Q: What is the target, and where does the binder sit on it?

A: It is a CBS domain-containing protein from Streptomyces, possibly just one domain of it. The site centres on a helix bearing hydrophobic side chains and arginines, beside loops with acidic residues and exposed backbone.

Q: Here is the target sequence: MTSEVVLAHRTTPFQELVGLLDRHRISGLPVVDHDDKVLGVVSGTDLTRAGTGTLTAGDLMSTPAVTVHPEQAVSDAARVMERHGIERLPVVDEEDRLIGIATRRDLLRVFARTDATIRREVVEGIVVGVLGLPPEAVDVTVGDGMVTLTGRVPRSSDLASAVRSAWKIEGVVGVVNGLTYGDEDAGTRAG

And here is the starting design, a 64-residue minibinder: SNSSPQKFFKELVEKNGFKDIEDGFDKFLGEFGLDRKEFKKYYSEEQQRIIRRRFDRLWEMVVQ

Folding the sequences together gives this model.
């Protein structure tokens, strides 16, 4: 990790927590154990309620911590942040170890995904991955985040799956459904 | 069908009201903790162009 992450340990005393939040001008910070596993989060609100000077981060933290994994969709992280009023969301690995912090600013990167990247994900992830069809079975175009799907797929459920999955791809702002389904007549083929 | 970006943007429009598309873009950036100066600082010109075009598309679908 090349950037410094502001964090506390279970034993970090109250006055140090106040200092960290104030010095770094942040609303809260993760509390980790000696293995960097996220145990909880301490917020300015938690510190305001503390009345005595002997408390530590372990005494004050909120549990369980609200976190995300690196593979989670950015739109899901944005909803979590908005719903909980969180500006800084701990990013954890499969063992709940802190590996970074996601900020609301970082989430804007989803809208910087290129059309070429989105198209590749539609072809590889949906046409091949979800539907099990050859890459050329569906004609996929992407313009300014608008995905257009045309062609014929075997079943109506394949059509529904493709459209639904396309809407879930990060950076997609719209889906134009030009798909049809069913047994092929001569001259009609998916892709 | 509804997507997360369109629903997110619709809620933003309902919450804030926009005077015009440029005010809309300012408020859109604000949801990510940015003003235009910060946006230009943190993103390359190519990234700025892509983000703006995505915003314009969302604007067209939700506001118009």
């Amino acid at each position: 990790m090349t950037s410094e992450v502001v964090l506390a340990h279970r034993t970090t005393p109250f006055q140090e927590l106040v200092g960290l939040l104030d010095r770094h001008r942040i609303s809260g910070l993760p509390v980790v154990d000696h293995d960097d596993k996220v145990l909880g989060v301490v917020s300015g609100t938690d510190l305001t309620r503390a009345g005595t000077g002997t408390l530590t981060a372990g005494d004050l933290m909120s549990t369980p911590a609200v976190t995300v994994h690196p593979e989670q969709a950015v739109s899901d992280a944005a909803r979590v942040m908005e719903r909980h009023g969180i500006e800084r969301l701990p990013v954890v690995d499969e063992e709940d170890r802190l590996i970074g912090i996601a900020t609301r600013r970082d989430l804007l990167r989803v809208f910087a995904r290129t059309d070429a990247t989105i198209r590749r994900e539609v072809v590889e992830g949906i046409v091949v991955g979800v539907l099990g069809l050859p890459p050329e079975a569906v004609d996929v175009t992407v313009g300014d985040g608008m995905v257009t799907l045309t062609g014929r797929v075997p079943r109506s459920s394949d059509l529904a799956s493709a459209v639904r999955s396309a809407w879930k791809i990060e950076g997609v702002v719209g889906v134009v459904n030009g798909l049809t389904y069913g047994d092929e007549d001569a001259g009609t083929r998916a892709g | 069908s509804n997507s997360s970006p369109q629903k997110f943007f619709k809620e933003l429009v309902e919450k804030n009201g926009f005077k015009d598309i440029e005010d809309g873009f300012d408020k859109f950036l604000g949801e990510f903790g940015l003003d235009r100066k910060e946006f230009k600082k943190y993103y390359s010109e190519e990234q700025q162009r892509i983000i703006r075009r995505r915003f314009d598309r969302l604007w067209e679908m939700v506001v118009q």

How do they meet?

A: Structures and outcomes alike are computed predictions, not measurements. The binder's Phe28, Phe32 and Ile51 gather around target Leu108 and Phe111, while its fourth helix reaches target Asp115, Asp144 and Val173. Each round edits the parent sequence, meaning the best design so far.

Q: Do K15I and F28R favour or disfavour binding?

A: They are predicted to disfavour it strongly, so the parent sequence stays. Binder Lys15 only grazes target Glu82, but Phe28, in helix 2, rests on target Leu108 and Phe111. The variant cannot be placed reliably; a charge probably suits that hydrophobic patch poorly.

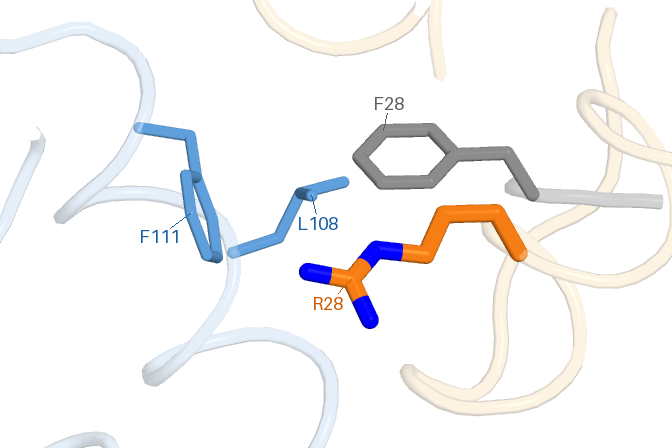
F28R beside target Leu108 and Phe111, with the old side chain gray, the new one orange and target residues blue. Each close-up shows one of several predicted models, with close polar atoms joined by dashes; the text goes by what most predictions agree on, which may be fewer bonds.

Q: Would L29G, F32Y and Y43F hurt how the binder sticks?

A: Yes, they are predicted to hurt, and are dropped. No dependable pose emerges. Binder Tyr43 loses the hydroxyl that presumably bonds to target Arg105's backbone, Phe32 gains one amid hydrophobic contacts, and glycine may loosen helix 2. Any could contribute.

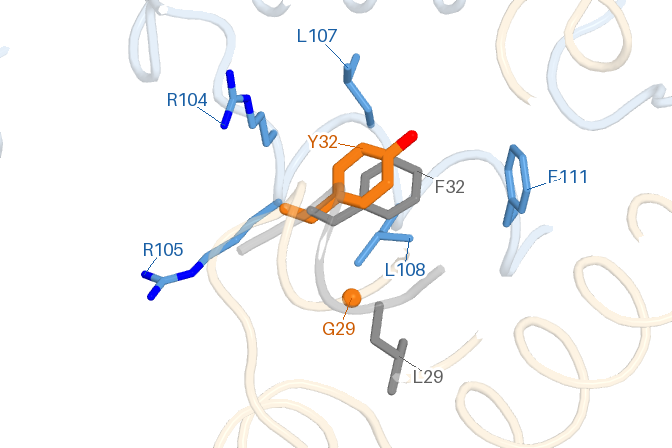
F32Y and L29G near target Arg105, Leu107, Leu108 and Phe111.

Q: Is the F32L, L34F variant worth synthesizing for tighter binding?

A: Probably not; predicted binding looks unchanged, so the parent sequence stands. Binder Leu32 still meets target Leu107, Leu108 and Phe111, though no longer Arg104 or Arg105. The binder's loop residue Phe34 adds contact with target Leu108, perhaps compensating.

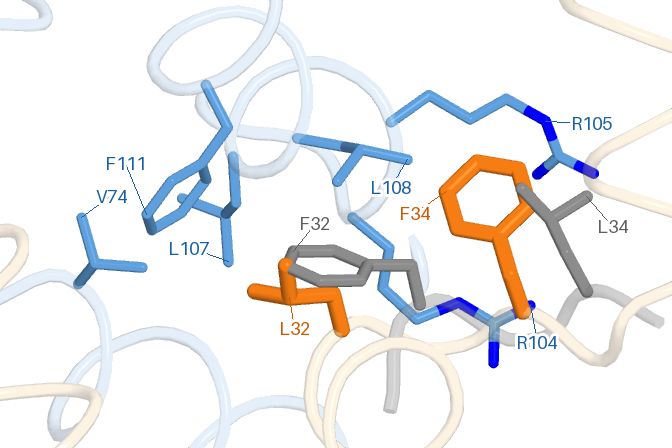
F32L and L34F with target Arg104, Arg105, Leu107, Leu108 and Phe111.

Q: Do I50V and R57D make a better binder?

A: No, a far worse one in the predictions, and neither is kept. In helix 4, Ile50 touches target Ala112, and Arg57 lies against target Met146 and Val173. The variant's placement is uncertain, but its new aspartate may repel target Asp144.

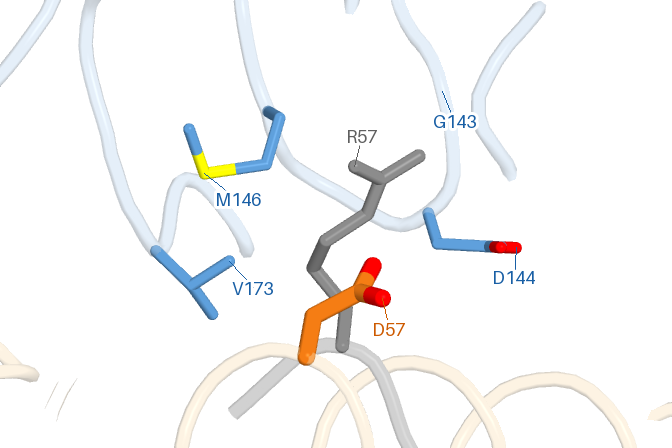
R57D near target Asp144, Met146 and Val173.

Q: Could Q6W, E31Y and I51T give a tighter hold?

A: No, a looser hold is expected, with no trustworthy pose, so they are set aside. Binder Gln6 and Glu31 originally hydrogen-bond to target Val173 and Arg104, respectively. Those bonds may suffer, and threonine brings polarity where Ile51 meets target Leu108, Phe111 and Ala112.

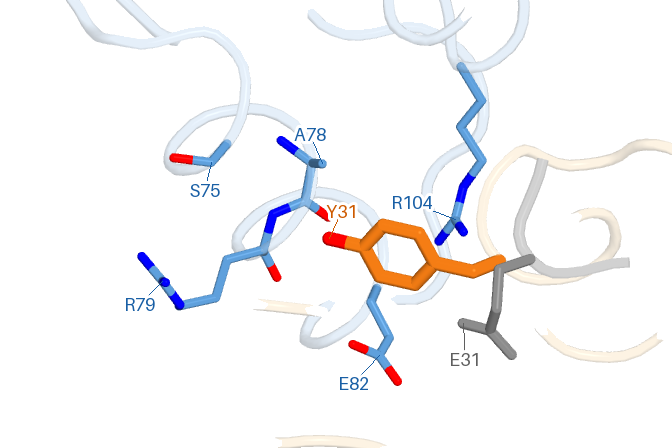
E31Y near target Arg79, Glu82 and Arg104.

Q: How do I51V and R53A alter the interaction?

A: They leave the modelled interaction about the same, and are not adopted. Binder Val51 keeps target Ala112 but no longer reaches Leu108 or Phe111, and Ala53 gives up a salt bridge to target Asp144. Both losses seem tolerable here, perhaps offset by binder Pro5 meeting target Gly171.

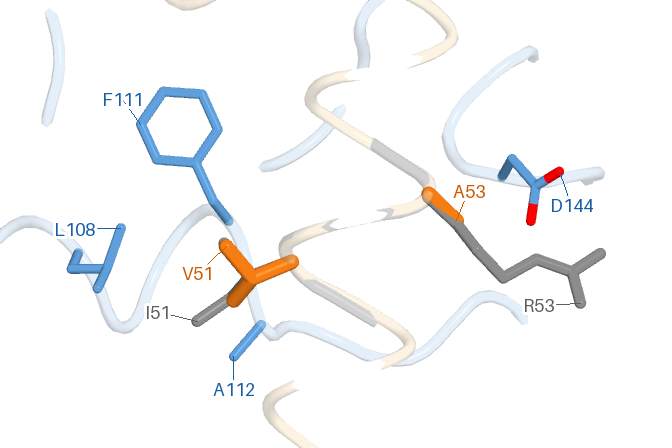
I51V and R53A with target Leu108, Phe111, Ala112 and Asp144.

Q: Do F32R and F39M favour or disfavour binding?

A: They disfavour it in the predictions, so the parent sequence remains. Binder Arg32 retains target Leu107 and Phe111 but loses Arg104, Arg105 and Leu108. Met39, in helix 3, also lets go of that leucine, suggesting the two rings cover it better.

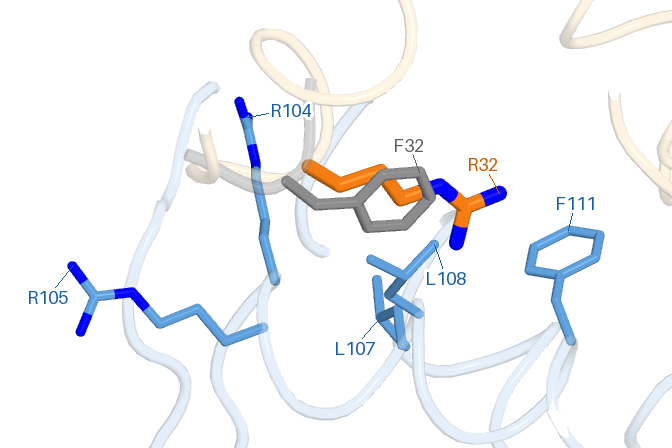
F32R with target Arg104, Arg105, Leu107, Leu108 and Phe111.

Q: Would R54Q and R57L hurt binding?

A: Yes, they are expected to, and both are discarded. Binder Arg54 forms a salt bridge with target Asp115 and hydrogen-bonds to the backbone of target Arg113 and Asp144. The variant has no clear pose, but removing two positive charges beside acidic loops plausibly costs it.

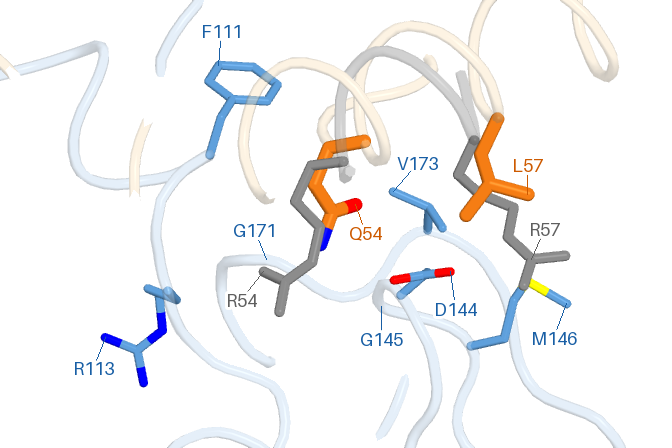
R54Q and R57L near target Arg113, Asp144, Met146 and Val173.

Q: Is the N2M, R54K variant worth synthesizing?

A: Yes, likely: predicted binding improves, and it becomes the parent sequence. Binder Lys54 lacks the bridge to target Asp115 but hydrogen-bonds to the backbone of target Phe111, Arg113 and Gly171, which suits an ammonium group. Binder Asn2 only brushes target Trp167, and Met2 makes no lasting contact here. Neither edit can be credited alone.

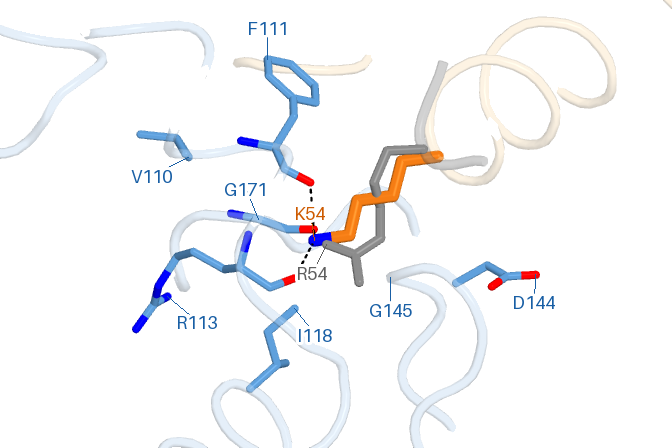
R54K among target Phe111, Arg113, Asp144 and Gly171.

Q: Do R53M and M61Y make a better binder?

A: No, it is predicted to be much worse, so both are dropped. Binder Met53 touches target Asp144 as the arginine does, but Tyr61 loses the methionine's contacts with target Met146 and Val173. A rigid ring may fit there less readily than a flexible chain.

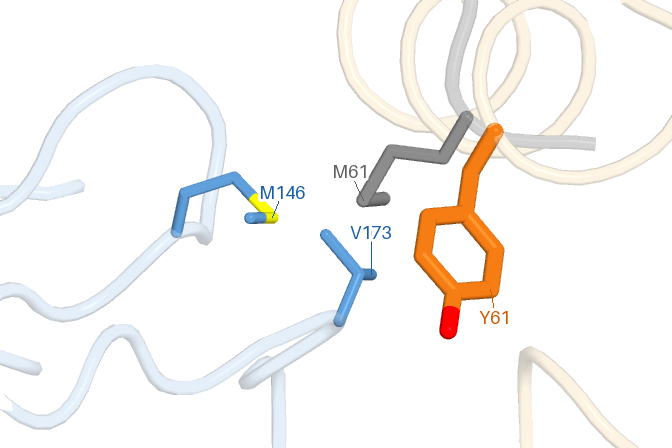
M61Y beside target Met146 and Val173.

Q: Could S4A and F32R tighten the hold?

A: No, the computed hold is looser, and the parent sequence stays. Binder Ala4 settles against target Ser75, but Arg32 keeps only target Leu108, losing Leu107 and Phe111. Again, arginine seems a poor cover for this patch.

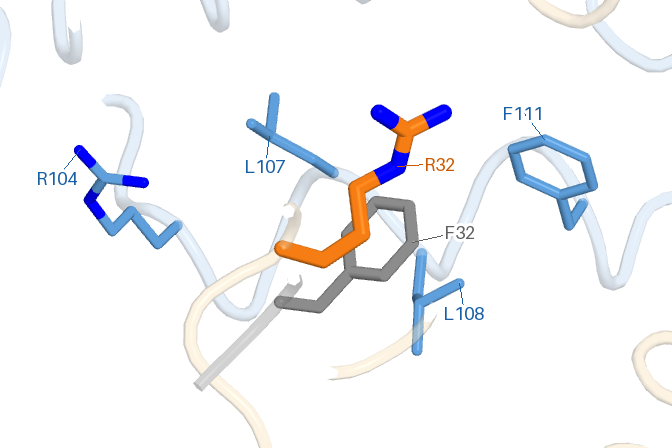
F32R near target Leu107, Leu108 and Phe111.

Q: How do L12F, K54R and Q64A alter the interaction?

A: The predicted interaction is enhanced, and all three carry forward. Binder Arg54 regains the bridge to target Asp115, and binder Leu58 picks up target Phe111, though contacts from binder Tyr43 and Gln47 are lost. Binder positions 12 and 64 have no steady contact before or after. Since the opposite swap also accompanies a gain, arginine is not clearly superior to lysine.

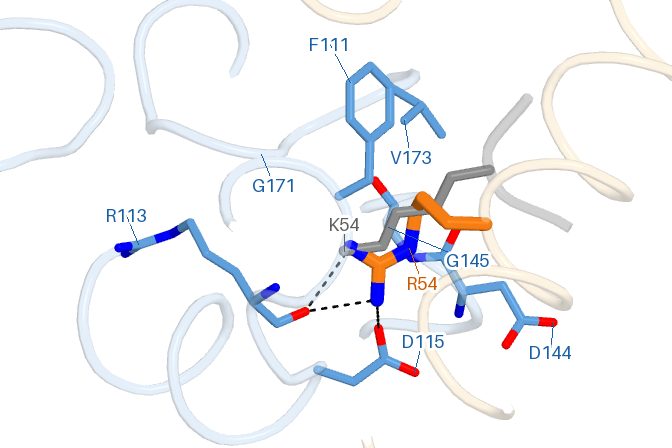
K54R among target Phe111, Arg113, Asp115 and Asp144.

Q: Do E31M and R54V favour or disfavour binding?

A: They are predicted to disfavour it heavily, and are not kept. Binder Met31 adds contact with target Glu82, but Val54 touches only target Phe111. Losing the arginine's salt bridge and backbone hydrogen bonds is the likelier cause.

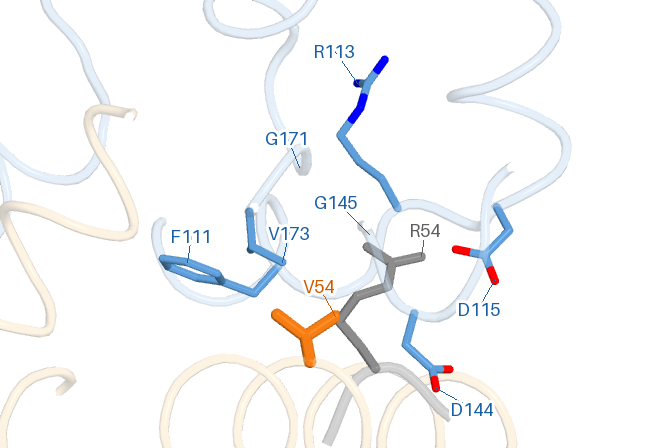
R54V with target Phe111, Arg113, Asp115 and Asp144.

Q: Would G30Y and R54W hurt how it sticks?

A: Yes, badly, by prediction, so the parent sequence stands. Binder Gly30 has no regular target partner, whereas Arg54 is closely surrounded. No convincing pose results; bulky, uncharged tryptophan probably cannot reproduce the arginine's polar network.

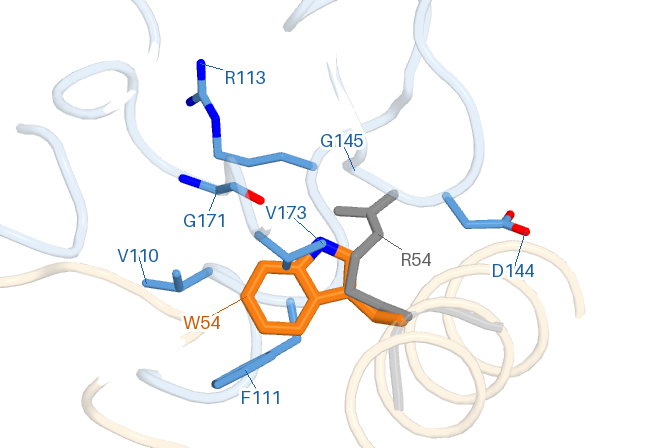
R54W, overlaid on the parent sequence's pose, near target Phe111, Arg113 and Asp144.

Q: Is the L29Q, G30A, I51V variant worth making?

A: No, it is expected to bind worse, and is set aside. Binder Val51 again loses target Leu108 and Phe111, Gln29 loses a glancing touch on that leucine, and Ala30 stays off the interface. Valine is tolerated in an earlier round, so the helix 2 edits may contribute, though contacts do not settle it.

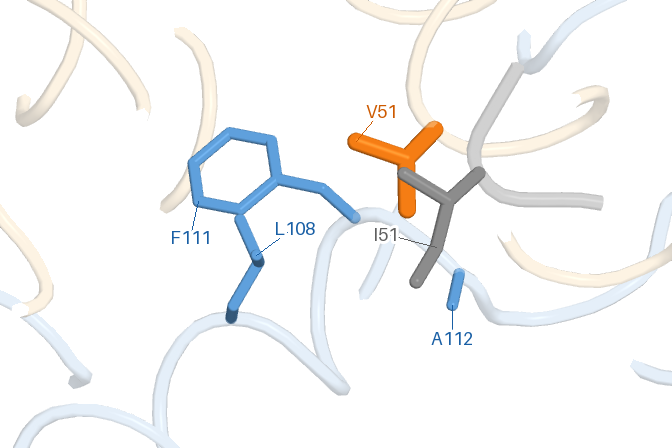
I51V beside target Leu108, Phe111 and Ala112.

Q: Do Y42K and Q47E make a better binder?

A: Yes, in the predictions they do, and both join the parent sequence. Lys42, in helix 3, keeps the tyrosine's contact with target Arg105 and adds a salt bridge to target Asp106. Binder Gln47 has no steady partner by now, while Glu47 bridges to target Arg109 and touches Ala112. That pairing may also ease the repulsion between binder Lys42 and target Arg109.

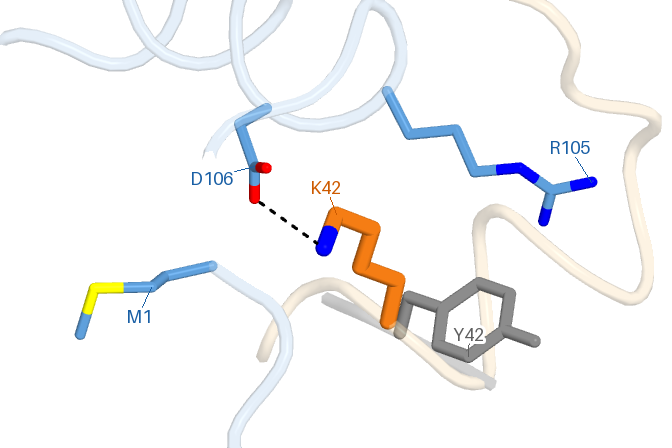
Y42K near target Met1, Arg105 and Asp106.

Q: Could F32V, G33Y and M61W give a tighter hold?

A: No, a far looser one is predicted, without a reliable pose, and none is retained. Valine probably covers less of the hydrophobic patch than binder Phe32. Tyrosine may distort the loop where Gly33 bonds to target Arg105, and tryptophan may crowd target Met146.

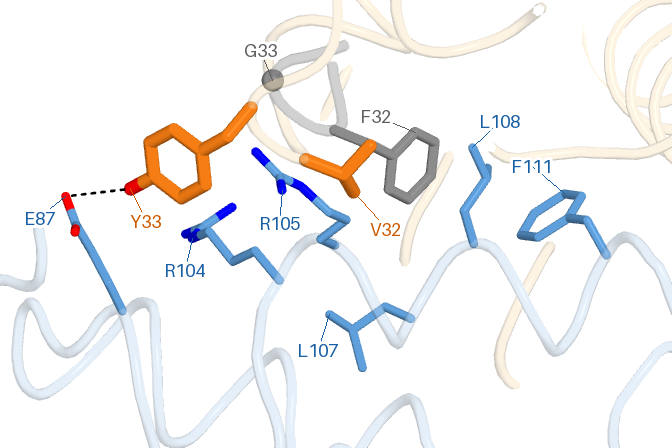
F32V and G33Y near target Arg105, Leu107, Leu108 and Phe111.

Q: How do F28Q, Y43R and R57D alter the interaction?

A: The modelled interaction is greatly diminished, so the parent sequence stays. Binder Phe28 and Tyr43 both cover target Leu108, and binder Arg57 now bridges to target Asp144. The variant's pose is unresolved, but it likely sacrifices that packing and sets like charges beside target Arg109 and Asp144.

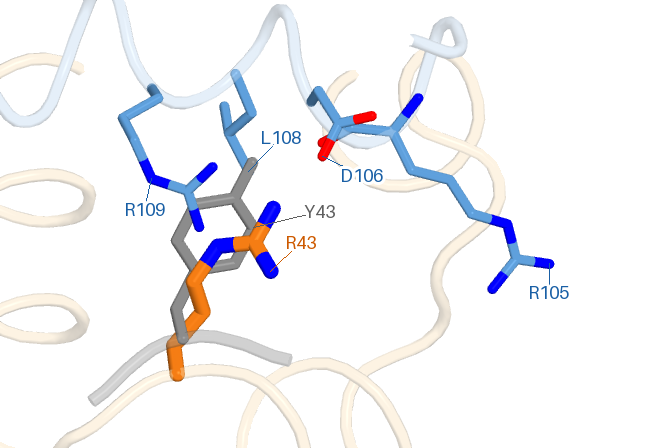
Y43R, overlaid on the parent sequence's pose, near target Arg105, Leu108 and Arg109.

Q: Which design comes out best overall?

A: The one carrying N2M, L12F, Y42K, Q47E and Q64A, with Arg54 restored. It is predicted to bind far better than the start, with a confidently modelled interface. Its sequence is: SMSSPQKFFKEFVEKNGFKDIEDGFDKFLGEFGLDRKEFKKKYSEEEQRIIRRRFDRLWEMVVA

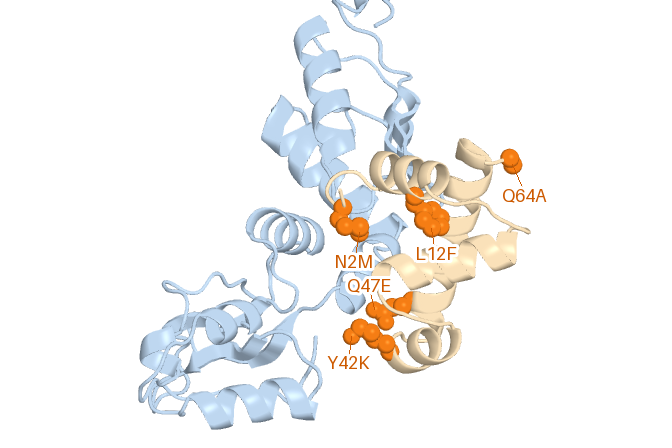
The whole final complex, with the target pale blue, the binder pale orange and side chains that differ from the start as orange spheres.

Q: What does this target want from a binder?

A: The predictions favour hydrophobic cover over target Leu107, Leu108 and Phe111, supplied by binder Phe28, Phe32, Phe39, Tyr43 and Ile51, and joined in the final model by Met2. Leucine at binder position 32 is tolerated alongside Phe34.

They also favour a long, positive side chain, arginine or lysine, at binder position 54 to bond with the target's backbone. Around this core, charges are best matched: binder Lys42 with target Asp106, binder Glu47 with target Arg109, and binder Arg57 with target Asp144. Flexible Met61 appears to suit target Met146.

The warnings are inferred from combined edits. In the binder, the predictions discourage polar or charged residues at 28 and 32, uncharged ones at 54, aspartate at 57 and large rings at 61.